# Editing a minibinder against a Pseudomonas acetyltransferase

The target was a ribosomal-protein-alanine N-acetyltransferase from Pseudomonas.

Target sequence: MSLSVPLQHPPRFAVNEAVELIDLTLADPAAVADYYRRNRQHLALSMPRRSDAFFTLAQWQGQAAAYRAGGPGLTELRLILKAGPLVIGTVNFSQIVRGGFQACYLGYGLDETWQGLGLMRSAVRLGRDFVIEELGLNRIMANHLPENARSAHLLDSLGFEREGLARRYLQIDGVWRDHVLTSYVRPSPEEP

The binder was a helical miniprotein of 63 residues.

Starting sequence: MPMSVEEGKRLLRMMEKIIEKGKASLADMEAVIEEMEKIDTKDPELLEMYKKFKKAYEEKKKK

Predicted structure:
């Protein structure tokens, strides 16, 4: 069923016995800010530059409030990966556009310490399935730096296929960087 | 809100795997300690797991 209204219930998924993926409306803004502070240097390698204000509690209180007011699931779905009270990552579906487009963009990040445990693959799979099945979208676009082998492997393992190369796609740490363009398309009933 | 005893055990098991791989940062370990200290319990297994975790933190901190 395709949704054109805010979600009635914030999504929450068990990734494993210790790790959950939850809607930003359910997350502690202080824990989200702490995640970004702990991972500032790590994430800067693959994310656009952020001001110091981005890493504050006030920023994340504001981000959560704006997200809630904007209607989770309408133009974006922002998911938080957490191990107990500790935020360790994000899975964000952005620029949701309906009508003849029925698509969005996927971005994600994982705490450097928590790499190599299959957590982000599981989290992205859960979010992907929710967006396709519950929100009714047809396609998800995910772009990565050409040298980012971890993302290339993760996306490929989840059925994302390369569609091209975007030259100077994002400015990261002051440098315009090319990105590989990939997408996941809703499986046809005749072609699973 | 404090974790339950069982949630604490699950978190510490995950942290043990990370420590065994040599990947745990001091910042992440400190965040875990802060949350574990909020659990008020007499559970002997959790207390022993936590004692072991704190020892690993102190050893890493000395480097």
């Amino acid at each position: 069923m395709s949704l054109s209204v805010p979600l009635q219930h914030p999504p929450r998924f068990a990734v494993n016995e210790a790790v959950e993926l939850i809607d930003l409306t359910l997350a502690d803004p202080a824990a989200v800010a702490d995640y970004y502070r702990r991972n500032r240097q790590h994430l800067a390698l693959s994310m656009p530059r952020r001001s110091d204000a981005f890493f504050t509690l006030a920023q994340w209180q504001g981000q959560a409030a704006a997200y809630r007011a904007g209607g989770p699931g309408l133009t974006e779905l922002r998911l938080i990966l957490k191990a107990g009270p500790l935020v360790i990552g994000t899975v964000n579906f952005s620029q949701i556009v309906r009508g003849g487009f029925q698509a969005c963009y996927l971005g994600y990040g994982l705490d450097e310490t928590w790499q190599g445990l299959g957590l982000m693959r599981s989290a992205v799979r859960l979010g992907r399935d929710f967006v396709i099945e519950e929100l009714g979208l047809n396609r998800i676009m995910a772009n990565h730096l050409p040298e980012n082998a971890r993302s290339a492997h993760l996306l490929d393992s989840l059925g994302f296929e390369r569609e091209g190369l975007a030259r100077r796609y994002l400015q990261i740490d002051g440098v315009w960087r090319d990105h590989v363009l990939t997408s996941y398309v809703r499986p046809s009933p005749e072609e699973p | 809100m404090p974790m339950s005893v069982e949630e604490g055990k699950r978190l510490l098991r995950m942290m043990e795997k990370i420590i065994e791989k040599g990947k745990a940062s001091l910042a992440d370990m400190e965040a875990v300690i802060e949350e574990m200290e909020k659990i008020d319990t007499k559970d002997p297994e959790l207390l022993e797991m936590y004692k072991k975790f704190k020892k690993a933190y102190e050893e890493k901190k000395k480097k």

The site on the target brought together N16 to V19, a nonpolar patch of A83, P85 and L86, and the stretch from D111 to L117, with D34 and R38 alongside. All structures and binding effects described here are computed predictions, not experimental findings. Each variant was made from the best design so far, called the working design, and compared with it.

## M3L/A31F

The M3L/A31F variant was predicted to be a far worse binder than the starting design. Binder M3, in a loop, had rested on target P85, while A31 in helix 2 had grazed target L86. The variant could not be placed reliably on the target. Crowding by phenylalanine was plausible, but the edits were not separated.

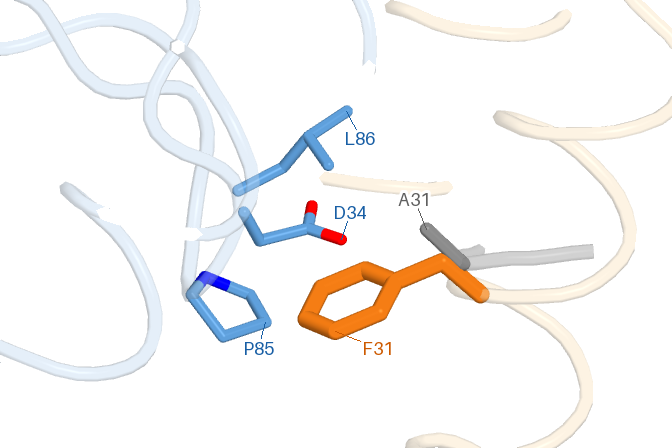
A31F beside target D34, P85 and L86, with the old side chain gray, the new one orange and target residues blue. Each close-up shows one of several predicted models, with close polar atoms joined by dashes; the text follows the consensus of the predictions, so the two can differ.

## G8A

The predicted effect of G8A was stronger binding, and it entered the working design. Neither residue at this helix 1 position made a lasting target contact, so the contacts did not explain the gain. Alanine favors helices more than glycine does and may have steadied the fold.

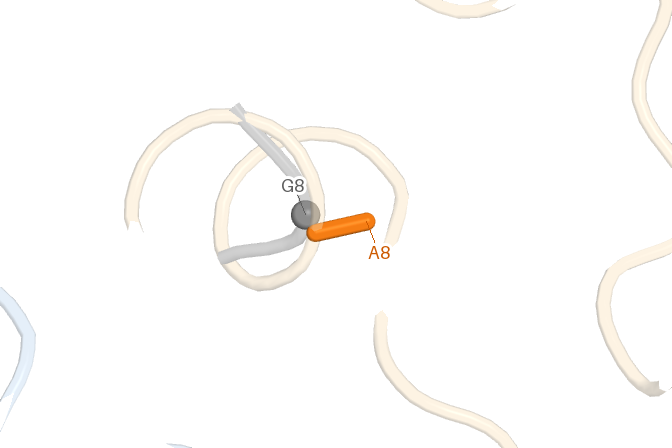
G8A, with no target residue near enough to be drawn.

## A31L

With A31L, the modelled result was a large loss of binding. The alanine had sat just within reach of target D34, R38 and L86, and with leucine no dependable complex emerged. This suggested too little room for a bulky side chain, consistent with the earlier phenylalanine variant.

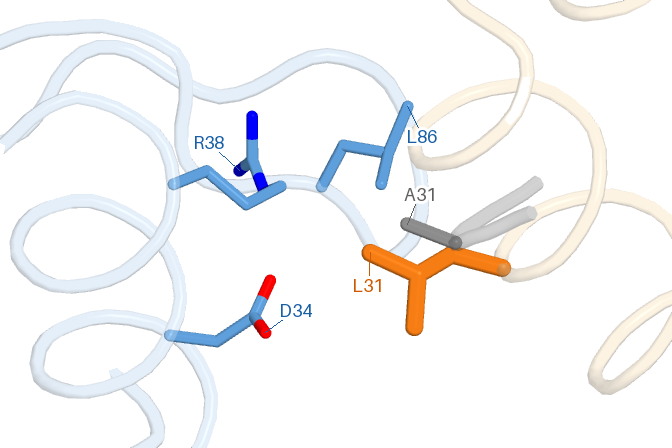
A31L with target D34, R38 and L86.

## L11Y

In the prediction, L11Y looked like a much poorer binder than the working design. L11 in helix 1 had nestled against target A83 and W114, whereas tyrosine left the binder's placement uncertain. Its rigid ring and polar hydroxyl probably fitted this nonpolar spot badly.

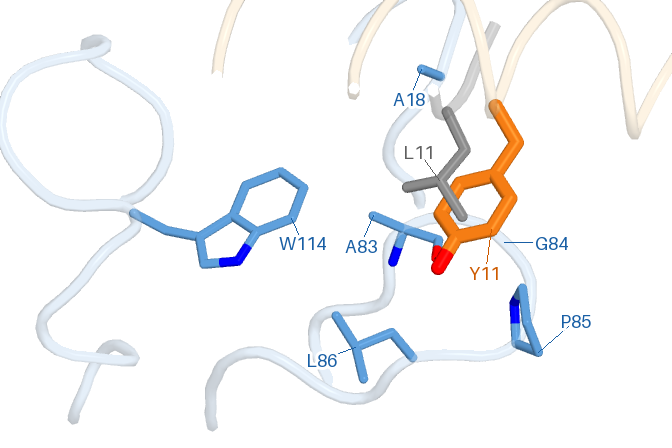
L11Y with target A18, A83 to L86, and W114.

## R10K/D28S

The expected effect of R10K/D28S was tighter binding, and both edits were kept. In helix 1, K10 still lay against target E17 and A18 but lacked arginine's hydrogen bond to the E17 backbone. In helix 2, D28 had formed a salt bridge with target R38 while sitting near the like charge of target D111.

Serine gave up that bridge, retained the hydrogen bond to target T113, added one to D111 and touched W114. Replacing repulsion with a hydrogen bond seemed the likeliest benefit, though this pair alone could not establish it. Elsewhere, binder M14 reached target V19, and binder E35 reached target L86.

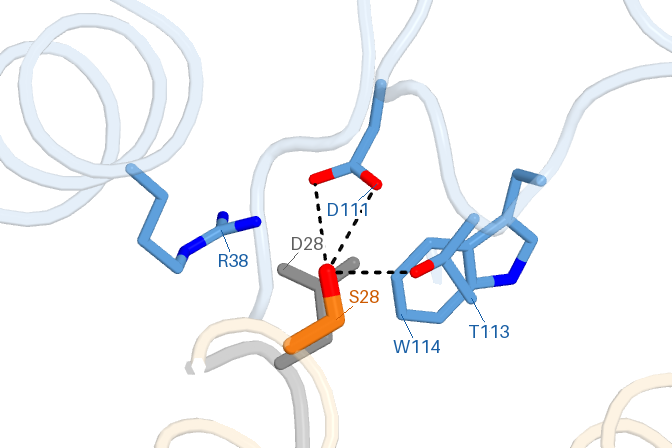
D28S with target R38, D111, T113 and W114.

## S25K/E35H

Taking on S25K/E35H brought a large computed improvement in binding, and the pair joined the working design. Binder loop residue 25 kept its backbone hydrogen bond to target T113, but traded serine's additional bond there for packing and a salt bridge with target E112. In helix 2, H35 met target P85 and L86 as glutamate had. Either the new charge pairing or the removal of an acid from a nonpolar patch could have helped.

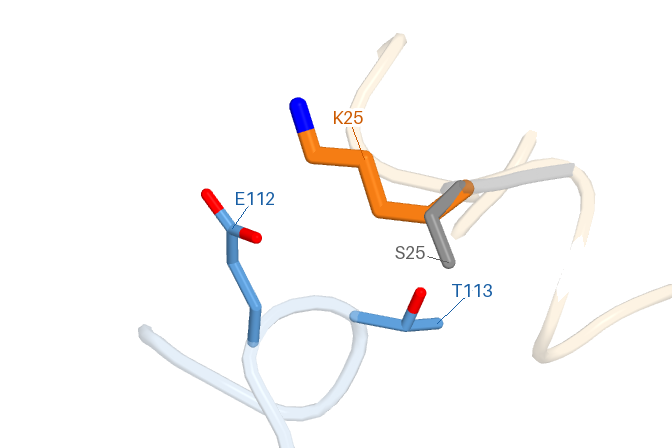
S25K with target E112 and T113.

## K10R/S28T

The K10R/S28T variant was predicted to bind less well than the working design. Arginine regained its bond to the backbone of target E17, and binder M14 picked up target A18. Threonine held on to target T113 and contacted W114, but lost the hydrogen bond to D111, a possible cause of the decline.

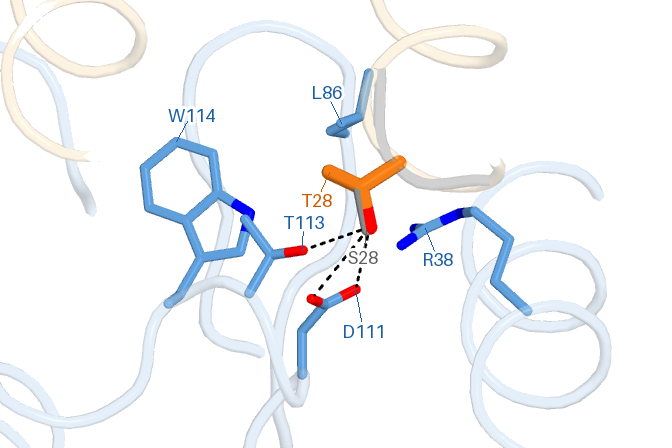
S28T with target R38, L86, D111, T113 and W114.

## M15F/V32I

The modelled effect of M15F/V32I was weaker binding. In helix 1, phenylalanine extended methionine's contact with target W114 to T113, while residue 32 in helix 2 still only brushed target L86. Binder M14 shifted from target V19 to L119, and binder S28 lost its bond to target D111. The added bulk may have disturbed the neighboring fit.

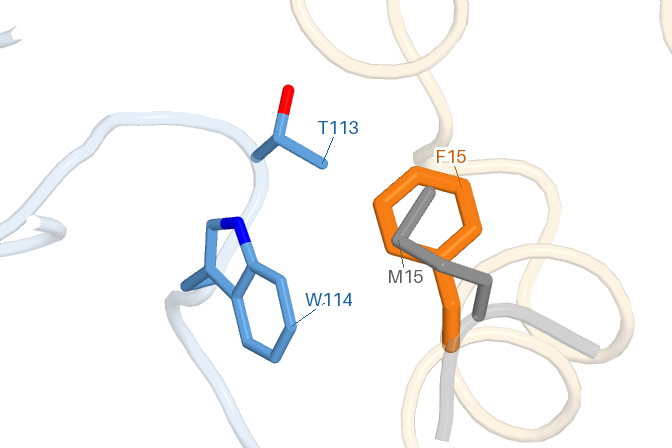
M15F with target T113 and W114.

## K23N/A27P

With K23N/A27P, predicted binding was essentially unchanged, and the pair was not adopted. In the binder's loop, asparagine lost lysine's hydrogen bond to the backbone of target Q115, while proline in helix 2 leaned more fully on target R38 than alanine had. Binder M14 gained target A18, but the salt bridge from binder K25 to target E112 disappeared. These changes may have cancelled out, or each may have mattered little.

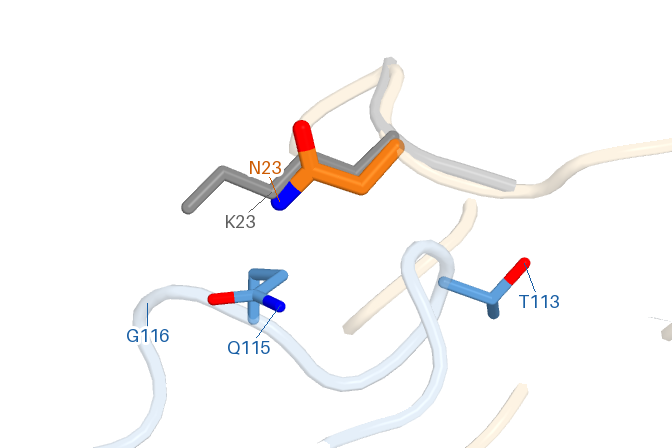
K23N with target T113, Q115 and G116.

## S28T

On its own, S28T looked like a worse binder than the working design in the prediction. Again the bond to target T113 survived and that to D111 was lost. New packing of T28 against target W114, and of binder V32 against target L86, did not compensate. Threonine's extra methyl may have turned the hydroxyl away from D111.

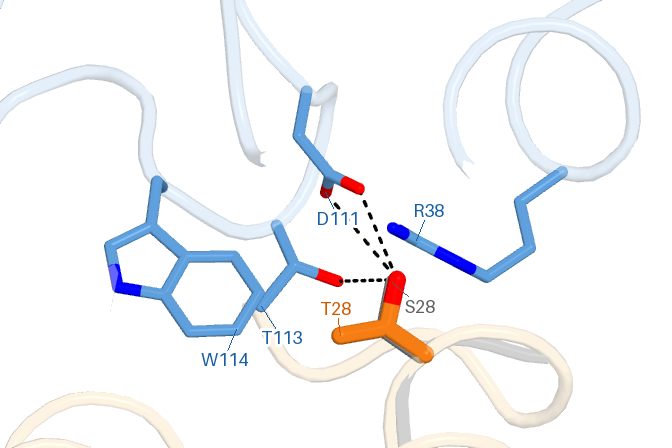
S28T with target R38, D111, T113 and W114.

## K10R

The computed effect of K10R alone was neither stronger nor weaker binding, so lysine stayed. Both residues lay along target E17 and A18, and arginine's bond to the E17 backbone apparently added little. This pointed to position 28 as the main influence in R10K/D28S and K10R/S28T.

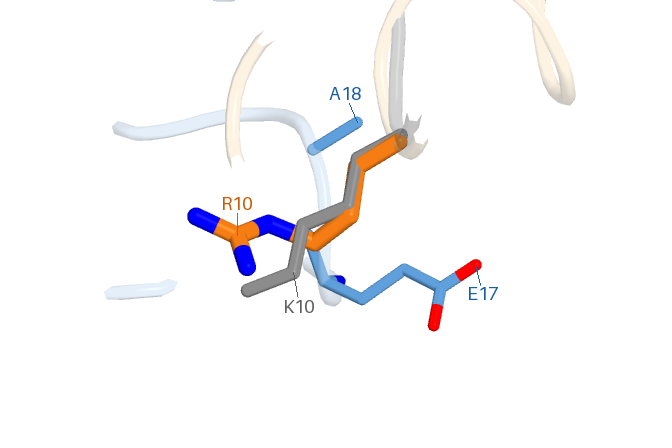
K10R with target E17 and A18.

## A27E

Introducing A27E led to a predicted loss of binding. Glutamate might have paired with target R38, but like alanine it only skimmed that residue and formed no salt bridge. The contacts offered no clear explanation for the loss.

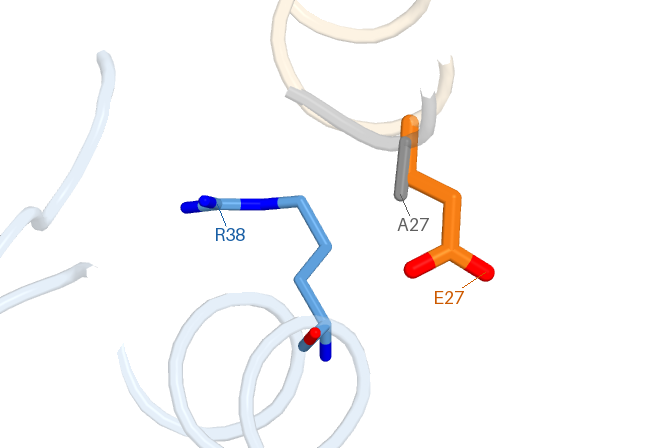
A27E with target R38.

## H35F

The H35F variant was modelled as a far worse binder than the working design. Histidine had spanned target P85 and L86, whereas phenylalanine touched only P85, and binder A31 also lost L86. The larger ring may have kept helix 2 from settling against the patch, despite being more hydrophobic.

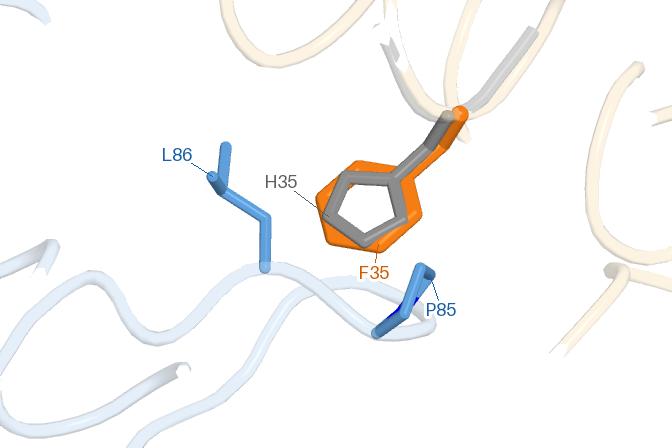
H35F with target P85 and L86.

## S28R

The expected effect of S28R was much weaker binding, and no convincing bound arrangement was found. Serine had hydrogen-bonded to target D111 and T113. Arginine could in principle complement D111, but it was probably too long for the space and may have been repelled by target R38.

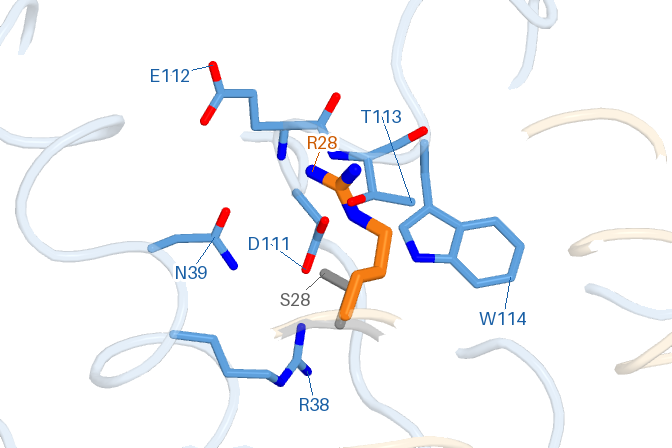
S28R laid onto the earlier design's pose, with target R38, N39 and D111 to W114.

## L11A

With L11A, the computed result was a severe loss of binding. Leucine had rested against target A83, and the alanine variant had no well-defined position on the target. Since tyrosine had also fared badly, this spot seemed to need filling without overfilling.

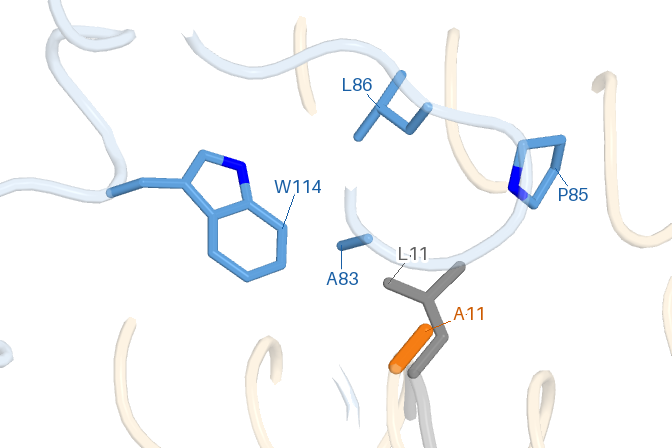
L11A with target A83, P85, L86 and W114.

## K25S

The K25S variant was predicted to be a poorer binder than the working design. Serine restored its extra hydrogen bond to target T113 but gave up the packing and salt bridge with E112, and binder M14 moved from target V19 to A18. This reversal showed that lysine contributed in its own right. The bridge was probably not the whole reason, since K23N/A27P had lost it at no net cost.

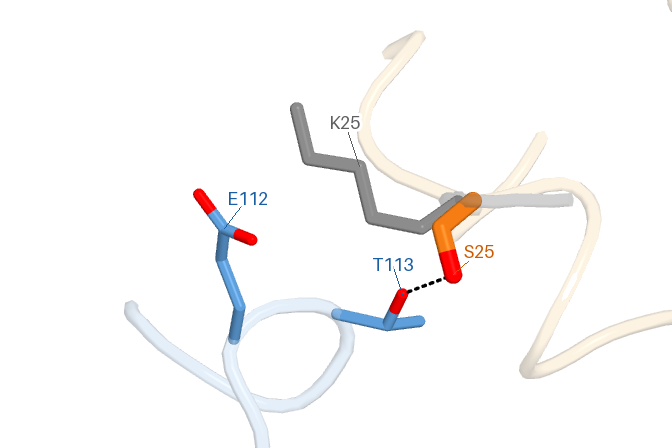
K25S with target E112 and T113.

## L11M/H35F

The modelled effect of L11M/H35F was far weaker binding. Methionine contacted target P85 instead of A83, and binder residues 31 and 35 again lost target L86. Binder M14 gained target A18 and L119, while binder E7 came near the like charge of target E20. Because H35F alone had been very damaging, methionine's share remained unclear.

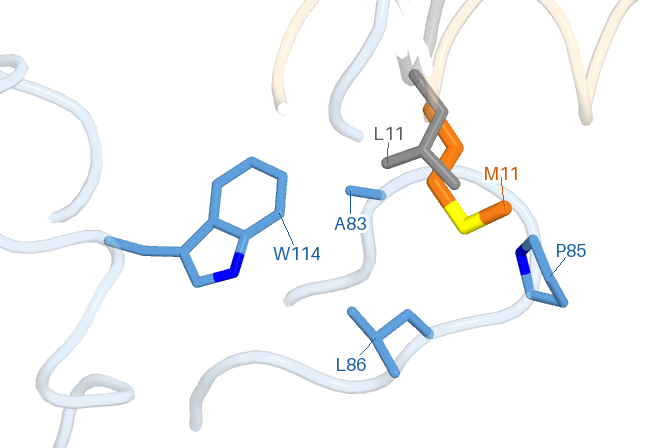
L11M with target A83, P85, L86 and W114.

## The final design: G8A/R10K/S25K/D28S/E35H

The best design carried G8A/R10K/S25K/D28S/E35H. It was predicted to bind far better than the start, with a confidently modelled interface.

Final sequence: MPMSVEEAKKLLRMMEKIIEKGKAKLASMEAVIEHMEKIDTKDPELLEMYKKFKKAYEEKKKK

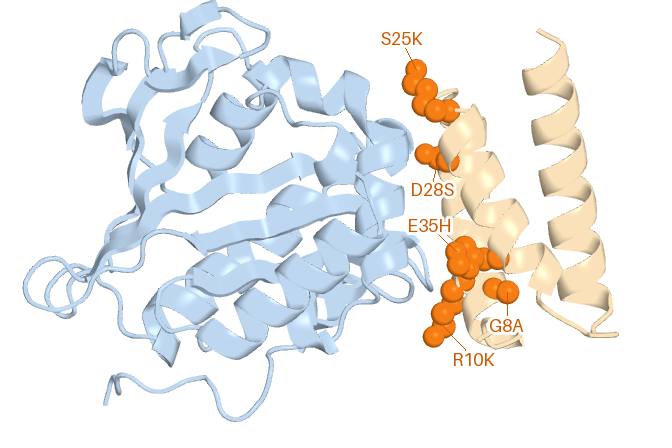
The final complex, with the target pale blue, the binder pale orange and side chains that differ from the start as orange spheres.

## What this target wants from a binder

The predictions favored a closely fitted nonpolar face on helix 1, with leucine at binder position 11 against target A83. Binder M14, M15 and I18 gathered around target W114, and binder R13 paired with target E17, though none of these was tested alone. Alanine was preferred to glycine at position 8, and either lysine or arginine served at 10.

In the binder's loop and helix 2, the favored residues were lysine at 25 beside target E112, serine at 28 bonding to target D111 and T113, and a small alanine at 31 against target L86. Histidine at 35 covered target P85 and L86, although its advantage over glutamate was never isolated.

The predictions argued against alanine or tyrosine at 11, glutamate at 27, threonine or arginine at 28, bulk at 31 and phenylalanine at 35. On this surface, matching side-chain size and placing polar groups well appeared to matter more than adding hydrophobic bulk.